# A nanobody against a bacterial methylase, change by change

The surface covered by this nanobody lay on a bacterial methylase involved in ubiquinone/menaquinone biosynthesis. It comprised a stretch of helix and several loops, rich in aromatic side chains, beside the edge of a sheet.

Target: MNPHVRKFQFIAPFYGLFFKPQVLGYSWVIKKHISELNIAGCETVLDLGSGTGAFGRCWQDLGYSVTAVDASPAMVQLCLKNGLQCLEQDFLEGLTFPDDHFDVVVSAYVAHGLPVADREKLYRESARVGKDLVLFHDFGGRSRFSISVIEKMEGSCYKEFIARAPGEMERSFRRVDALPLSSWTCWYICRP

Starting nanobody: QVKLEESGGGLVQAGGSLRLSCAASGRTFFLGSMGWFRQTPGKERELVAAINLDGDITHYADSVKGRFTISRDNAKSTVYLQMNSLKPEDTAVYYCAAATPSGSSVYWGPGTQVTVSS

Computed backbone of the complex, before any changes:
Amino acid sequence: MNPHVRKFQFIAPFYGLFFKPQVLGYSWVIKKHISELNIAGCETVLDLGSGTGAFGRCWQDLGYSVTAVDASPAMVQLCLKNGLQCLEQDFLEGLTFPDDHFDVVVSAYVAHGLPVADREKLYRESARVGKDLVLFHDFGGRSRFSISVIEKMEGSCYKEFIARAPGEMERSFRRVDALPLSSWTCWYICRP
Amino acid sequence: QVKLEESGGGLVQAGGSLRLSCAASGRTFFLGSMGWFRQTPGKERELVAAINLDGDITHYADSVKGRFTISRDNAKSTVYLQMNSLKPEDTAVYYCAAATPSGSSVYWGPGTQVTVSS
């Protein structure tokens, strides 16, 4: 058996076992901060780079019409099993949706893992298909202490993302607000 | 890549306590959800406890609620399981597991034996 195929078969069941803790975590954050988004009247959501579907599931549970996309077939299958509409698409190749197709685009923990050029494509495609809001749930912090701890950790590859992300996003969005959620995480609230 | 290693297992009498630790090495700051799983011979692995990236949201199997407490220290790349009021049915190999924040990868430790005698 192909080693890559064998790894997928082993990993996928355990993603289902982490799904509920992910949903609980995202649900607490969304309930606490959704009023900051000013999205009354929005109905449709794209969950971009959905993974297990946990972030998208929280929006679906709130009554939004959610479409999820992920480039990984294994993640698409897991997301479908977790009760979301999910499509296999790669935003680096261009999404198949027209401009302004979704009221809101959400993406959790995708951007930090991309090189700069790919992050720029993520922002452009998100701004293109998202009408009212693009929300990135990703690494950031409440204070310079949290950033200082990250910088001291050997082998941290994400400090450039935290420093650069707002400026990068401003090239694709009319307005970007960073809302700290914890010592380690942030909402980047982007207006197309 | 990321390696996980459990410690703190062993033999304990019913009613006793153990604390498991799982240390991660490599580029581990960016692990998302972490958890403890257990397996008895002839059965599938079951989730015992899980904790989110920030450490403020936890989930427990019904069989361990009120007895087990999961916690994490992100600066040390370590997750803990405090196991109190242990019962013979808690006897299993305990595995540490961690997912990346996106869920794109899952890492597993080799497991540590916990044996609870009557």
């Amino acid at each position: 058996m192909n080693p890559h195929v064998r790894k997928f078969q082993f990993i996928a069941p355990f993603y289902g076992l982490f799904f509920k803790p992910q949903v609980l975590g995202y649900s607490w954050v969304i309930k606490k901060h959704i009023s900051e988004l000013n999205i009354a009247g929005c109905e449709t959501v794209l969950d971009l780079g959905s993974g297990t579907g946990a972030f998208g599931r929280c929006w679906q549970d709130l009554g939004y019409s959610v479409t999820a996309v992920d480039a990984s077939p294994a993640m698409v299958q897991l997301c479908l099993k977790n009760g979301l509409q999910c499509l296999e698409q790669d935003f680096l190749e261009g999404l198949t949706f027209p401009d302004d197709h979704f009221d809101v685009v959400v993406s959790a923990y995708v951007a930090h893992g991309l090189p700069v050029a790919d992050r720029e494509k993520l922002y452009r495609e998100s701004a293109r298909v998202g009408k009212d809001l693009v929300l990135f749930h990703d690494f950031g912090g409440r204070s310079r202490f949290s950033i200082s701890v990250i910088e001291k950790m050997e082998g941290s590859c994400y400090k450039e993302f935290i420093a650069r992300a707002p400026g990068e996003m401003e090239r694709s969005f009319r307005r970007v607000d960073a809302l700290p959620l914890s010592s380690w995480t942030c909402w980047y609230i982007c207006r197309p | 890549q990321v390696k996980l290693e459990e410690s703190g297992g062993g033999l304990v009498q019913a009613g006793g306590s153990l604390r498991l630790s799982c240390a991660a090495s490599g580029r581990t700051f960016f692990l998302g959800s972490m958890g403890w799983f257990r397996q008895t011979p002839g059965k599938e692995r079951e989730l015992v406890a899980a904790i989110n990236l920030d450490g403020d949201i936890t989930h427990y199997a019904d069989s361990v609620k009120g007895r087990f407490t999961i916690s994490r220290d992100n600066a040390k790349s370590t997750v803990y399981l405090q196991m109190n009021s242990l019962k013979p049915e808690d006897t299993a190999v305990y595995y540490c597991a961690a997912a990346t924040p996106s869920g794109s990868s899952v890492y597993w430790g080799p497991g540590t034996q916990v044996t609870v005698s009557s």

All structures and effects on binding here were computed, so they are plausible estimates rather than measurements. Numbering runs sequentially along each chain, without an antibody scheme. Every change was made in the nanobody and judged against the parent, the best design up to that point.

## 1. Phe30→Trp

Phe30→Trp in CDR1 was predicted to be deleterious. The phenylalanine had rested against target Phe139 and Tyr158, whereas the variant could not be placed reliably. The larger indole probably did not fit between these rings.

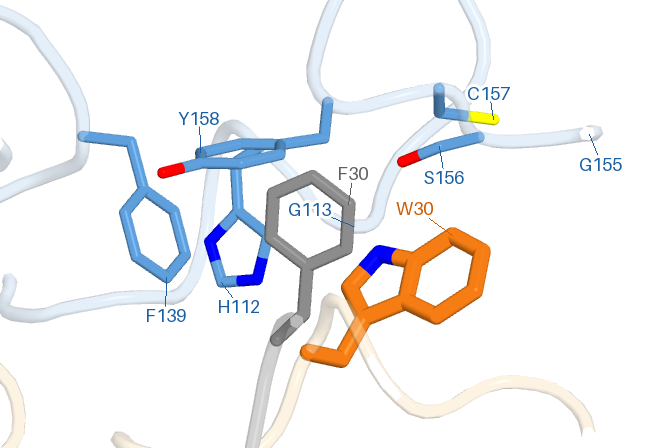
Phe30→Trp near target Phe139 and Tyr158, with the old side chain gray, the new one orange and target residues blue. Dashes in these pictures mark polar contacts in a single prediction; the text counts only contacts that most of the models share.

## 2. Gly103→Ser

Predicted binding was weaker with Gly103→Ser. This CDR3 glycine only grazed target Tyr15 and Met75, yet the variant had no dependable binding mode. Contacts explained little; the loop may have needed glycine's backbone freedom.

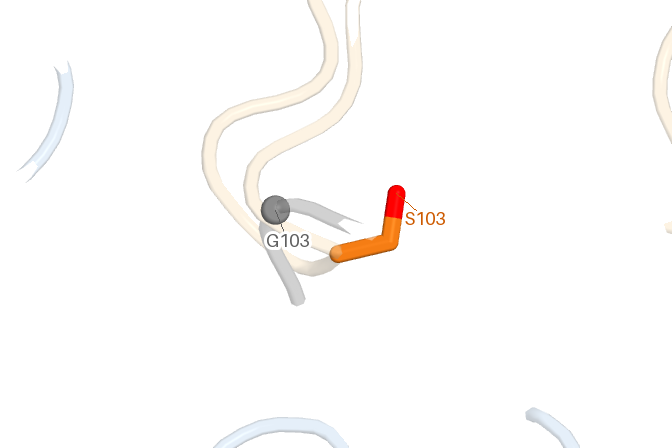
Gly103→Ser, with no target residue near enough to draw.

## 3. Arg27→Lys + Ala50→Val + Ser104→Lys

Together, Arg27→Lys + Ala50→Val + Ser104→Lys were predicted to be neutral. Position 27 lost its contact with target Gly155, while Val50 touched target Phe18 as well as Pro21. Lys104 traded a backbone hydrogen bond to target Tyr15 for a salt bridge with Asp70 and packing against Gly51 and Met75. Gains and losses may have cancelled, and the starting design remained the parent.

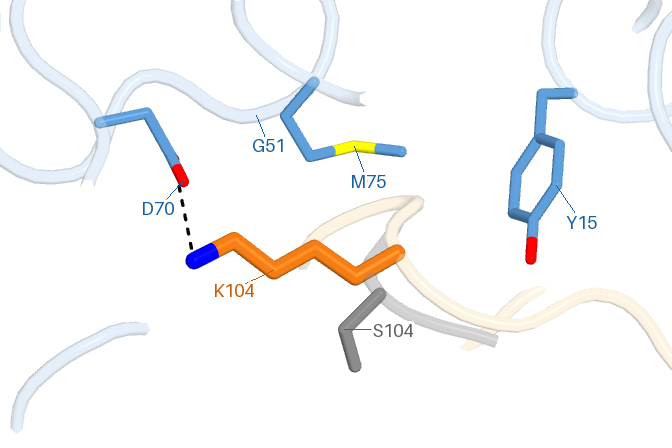
Ser104→Lys among target Tyr15, Gly51, Asp70 and Met75.

## 4. Val106→Glu

Val106→Glu in CDR3 was predicted to stabilize the complex and was carried forward. Valine had leaned on target Tyr15; glutamate hydrogen-bonded to that residue's backbone and lay against Phe14. A carboxylate suits a loop with exposed backbone amides, which likely explained the gain. The nanobody also shifted, bringing its Asp54 against target Trp184 and giving up the Ser104 hydrogen bond and Ile57's contact with target Leu24.

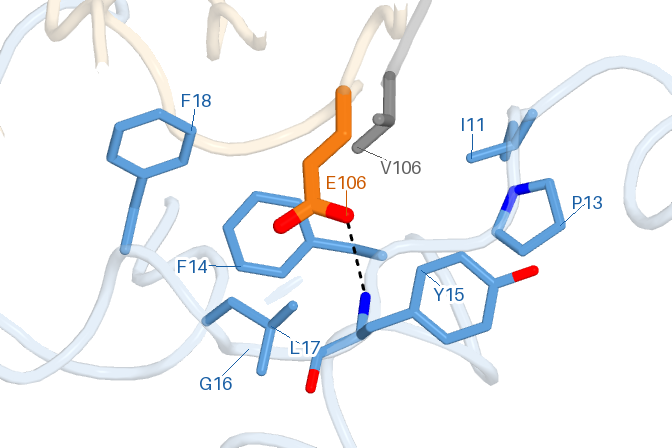
Val106→Glu beside the target segment from Pro13 to Phe18.

## 5. Thr28→Asn + Phe29→His + Pro101→Ile

Predicted affinity was far lower for Thr28→Asn + Phe29→His + Pro101→Ile. In CDR1, positions 28 and 29 went from no persistent contact to brushing target Met153 and Glu154. In CDR3, Ile101 kept proline's partners, target Tyr109 and Phe139, but the nanobody moved and its Asp54 stopped packing against target Ser182. Losing proline's rigidity may have mattered, though no change could be singled out.

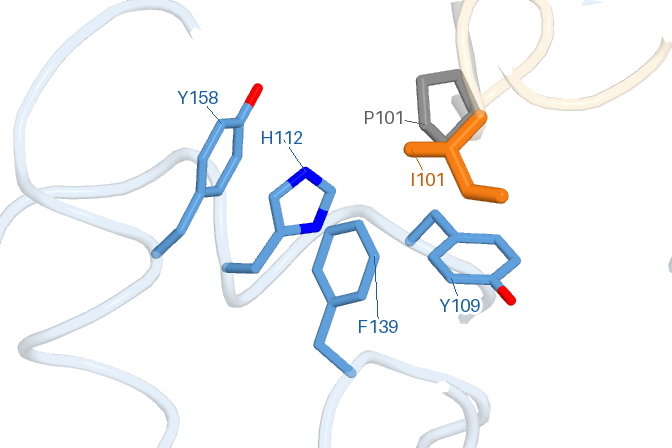
Pro101→Ile with target Tyr109 and Phe139.

## 6. Leu53→Asn

Leu53→Asn was predicted to bind much worse. The CDR2 leucine had nestled against target Phe139 and Trp184, and no convincing complex emerged without it. A polar amide was presumably a poor partner for these aromatic rings.

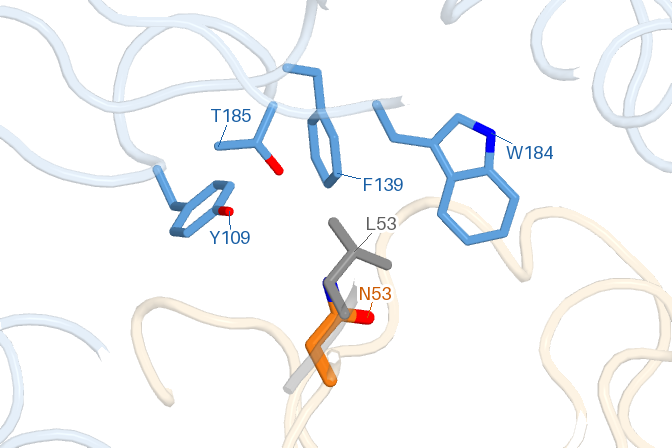
Leu53→Asn near target Phe139 and Trp184.

## 7. Phe29→Ser

Phe29→Ser left predicted affinity essentially unchanged and was not kept. Phe29 had touched target Met153 and Trp184 in the starting design but had no lasting partner in this parent, so there was apparently little to lose. Serine merely skimmed Met153.

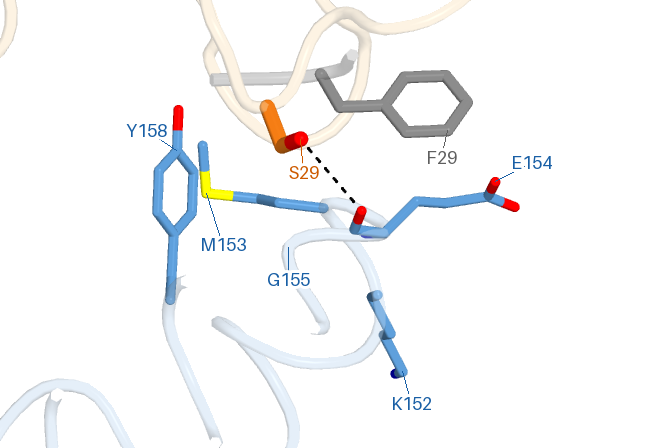
Phe29→Ser beside target Lys152, Met153 and Glu154.

## 8. Gly35→Phe

Gly35→Phe was predicted to be strongly deleterious. The glycine, at the end of CDR1, lay just within reach of target Phe18, and the variant's placement was uncertain. The added ring probably claimed space that Phe18 needed.

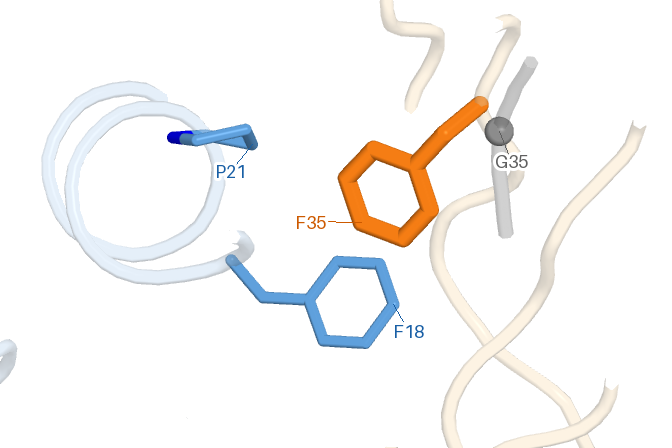
Gly35→Phe next to target Phe18 and Pro21.

## 9. Gly35→Tyr + His59→Ser + Pro101→Ile

Predicted binding was far weaker with Gly35→Tyr + His59→Ser + Pro101→Ile. In the parent, CDR2 His59 met target Leu24, and Pro101 met Tyr109 and Phe139; the variant gave no trustworthy arrangement to compare. By analogy with variant 8, a ring at position 35 could have sufficed, although the other changes may have contributed.

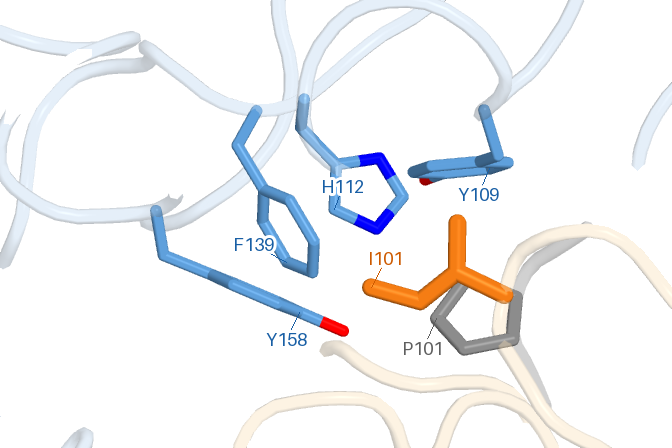
Pro101→Ile near target Tyr109 and Phe139, with the variant superimposed on the parent's pose.

## 10. Ala50→Gly

Ala50→Gly in CDR2 was predicted to destabilize the complex. Removing the methyl group erased the contact with target Pro21, and a regained backbone hydrogen bond from nanobody Ser104 to target Tyr15 evidently did not compensate. As valine had been tolerated within variant 3, the site seemed to want a modest hydrophobic group.

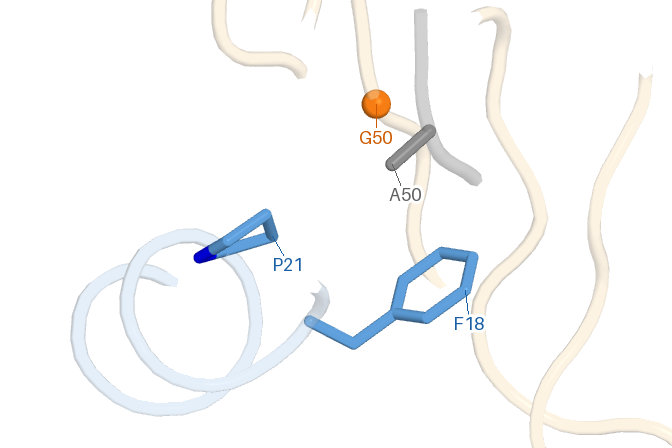
Ala50→Gly opposite target Phe18 and Pro21.

## 11. Ala97→Ser

The predicted effect of Ala97→Ser was neutral, so alanine stayed. At the base of CDR3, both residues sat against target Phe18, suggesting room for a hydroxyl but no use for it.

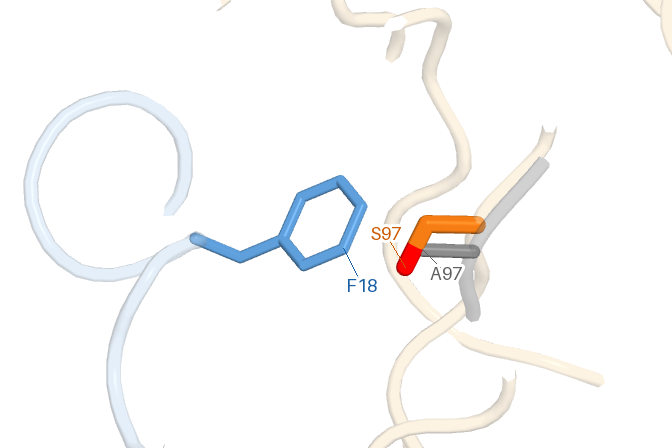
Ala97→Ser beside target Phe18.

## 12. Glu106→Ile

With Glu106→Ile, predicted affinity was much lower. Isoleucine touched target Tyr15 and Phe18, but its side chain could not replace the hydrogen bond to the Tyr15 backbone. The nanobody shifted and its Asp54 left target Trp184. Both valine and isoleucine had now trailed glutamate, implying that a hydrogen-bond acceptor mattered more here than hydrophobic bulk.

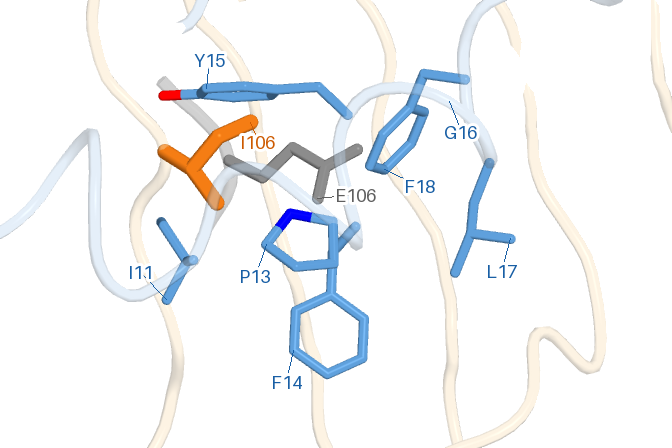
Glu106→Ile alongside target Phe14, Tyr15 and Phe18.

## 13. Ser33→His

Ser33→His in CDR1 was predicted to be beneficial, and this variant became the parent. Serine had reached only target Phe18; histidine kept that contact and extended to Pro21 and Gln22 on the helix. Its flat, partly polar ring plausibly suited this mix of hydrophobic and amide neighbors.

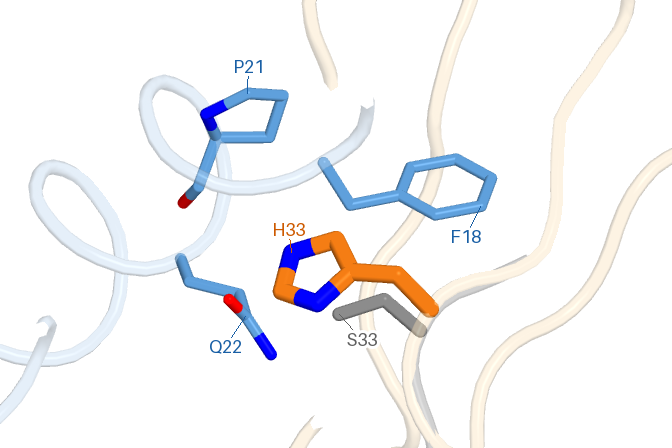
Ser33→His with target Phe18, Pro21 and Gln22.

## 14. Asp54→Thr

Asp54→Thr was predicted to destabilize the complex severely. The CDR2 aspartate had packed against and hydrogen-bonded to target Ser182, and the variant found no well-defined position. Threonine, uncharged and branched near the backbone, probably could not reproduce the carboxylate's geometry.

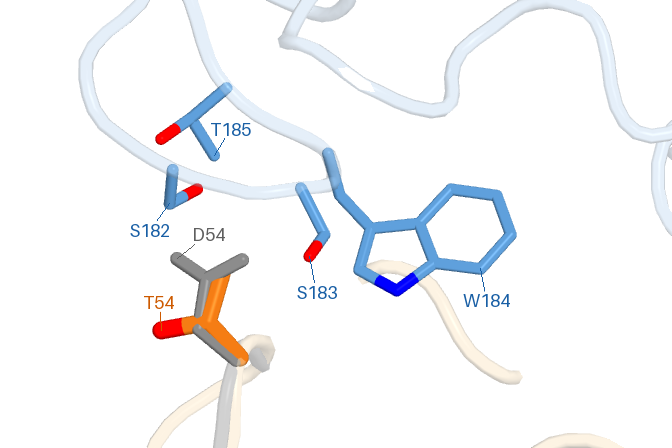
Asp54→Thr near target Ser182 to Thr185, with the variant overlaid on the parent's pose.

## 15. Phe29→Val

Phe29→Val was predicted to bind about as well as the parent and was set aside. The ring now rested on target Lys152 and Met153, whereas valine made only glancing contact with Lys152. That packing seemed dispensable.

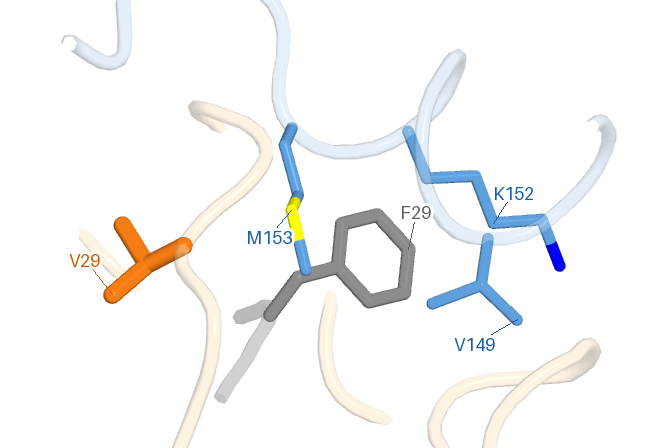
Phe29→Val near target Lys152 and Met153.

## 16. Phe29→Val + Gly55→Ile + Ser105→Arg

Predicted binding was much stronger with Phe29→Val + Gly55→Ile + Ser105→Arg, and all three were carried forward. In CDR2, Ile55 covered target Gly25 and Trp28, where glycine had made no sustained contact. Val29 met target Glu154 instead of Lys152 and Met153, while CDR3 position 105 had no regular partner before or after. As the nanobody resettled, its Asp54 gained a hydrogen bond to target Thr185 and its Leu53 left target Phe139.

Valine alone had been neutral, so new hydrophobic packing on the helix was an attractive explanation. However, neither Ile55 nor Arg105 was tested separately.

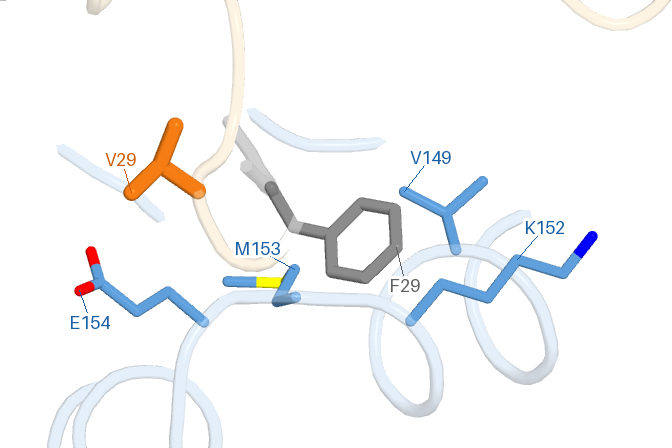
Phe29→Val beside target Lys152, Met153 and Glu154.

## 17. Ser104→Gln

Ser104→Gln made no clear difference to predicted affinity and was not adopted. Serine had no consistent partner, whereas glutamine reached target Arg6 and made a backbone hydrogen bond to Tyr15. Nanobody Gly103 also bonded to Tyr15, and framework Arg45 met target Phe14 and Leu17. These gains were perhaps offset by lost hydrogen bonds from Glu106 to the target's Tyr15 and Leu17 backbone, and from Pro101 to target Gln22.

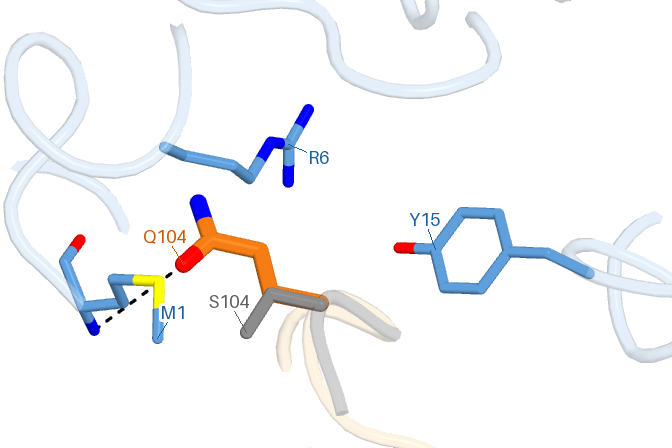
Ser104→Gln with target Met1, Arg6 and Tyr15.

## What the target wants from a binder

The best design was variant 16, carrying Phe29→Val + Ser33→His + Gly55→Ile + Ser105→Arg + Val106→Glu. It was predicted to bind far better than the starting nanobody, with a confidently modelled interface.

Final nanobody: QVKLEESGGGLVQAGGSLRLSCAASGRTVFLGHMGWFRQTPGKERELVAAINLDIDITHYADSVKGRFTISRDNAKSTVYLQMNSLKPEDTAVYYCAAATPSGSREYWGPGTQVTVSS

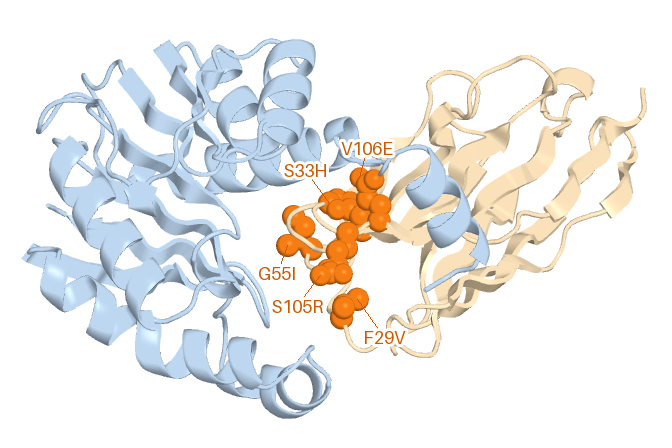
The final complex, with the target pale blue, the nanobody pale orange and side chains that differ from the start as orange spheres.

The predictions favored a hydrophobic center with a carboxylate on either side. Nanobody Glu106 hydrogen-bonded to the backbone of target Tyr15, Gly16 and Leu17, and Asp54 to target Ser182, Trp184 and Thr185. Between them, target Phe18 was surrounded by nanobody His33, Phe37, Ala50, Ala97 and Ala99, with histidine preferred over serine at 33. Ile55 and Ile57 supplied aliphatic cover for target Trp28, while Phe30 and Pro101 met the aromatic patch around target Phe139.

The predictions argued against aromatic bulk at nanobody position 35, tryptophan at 30, glycine at 50, asparagine at 53, serine at 103 and loss of either carboxylate. Replacing Pro101 was suspect but never tested alone. Positions 29, 97 and 104 tolerated the single changes tried, and extra contacts at 104 brought no predicted gain.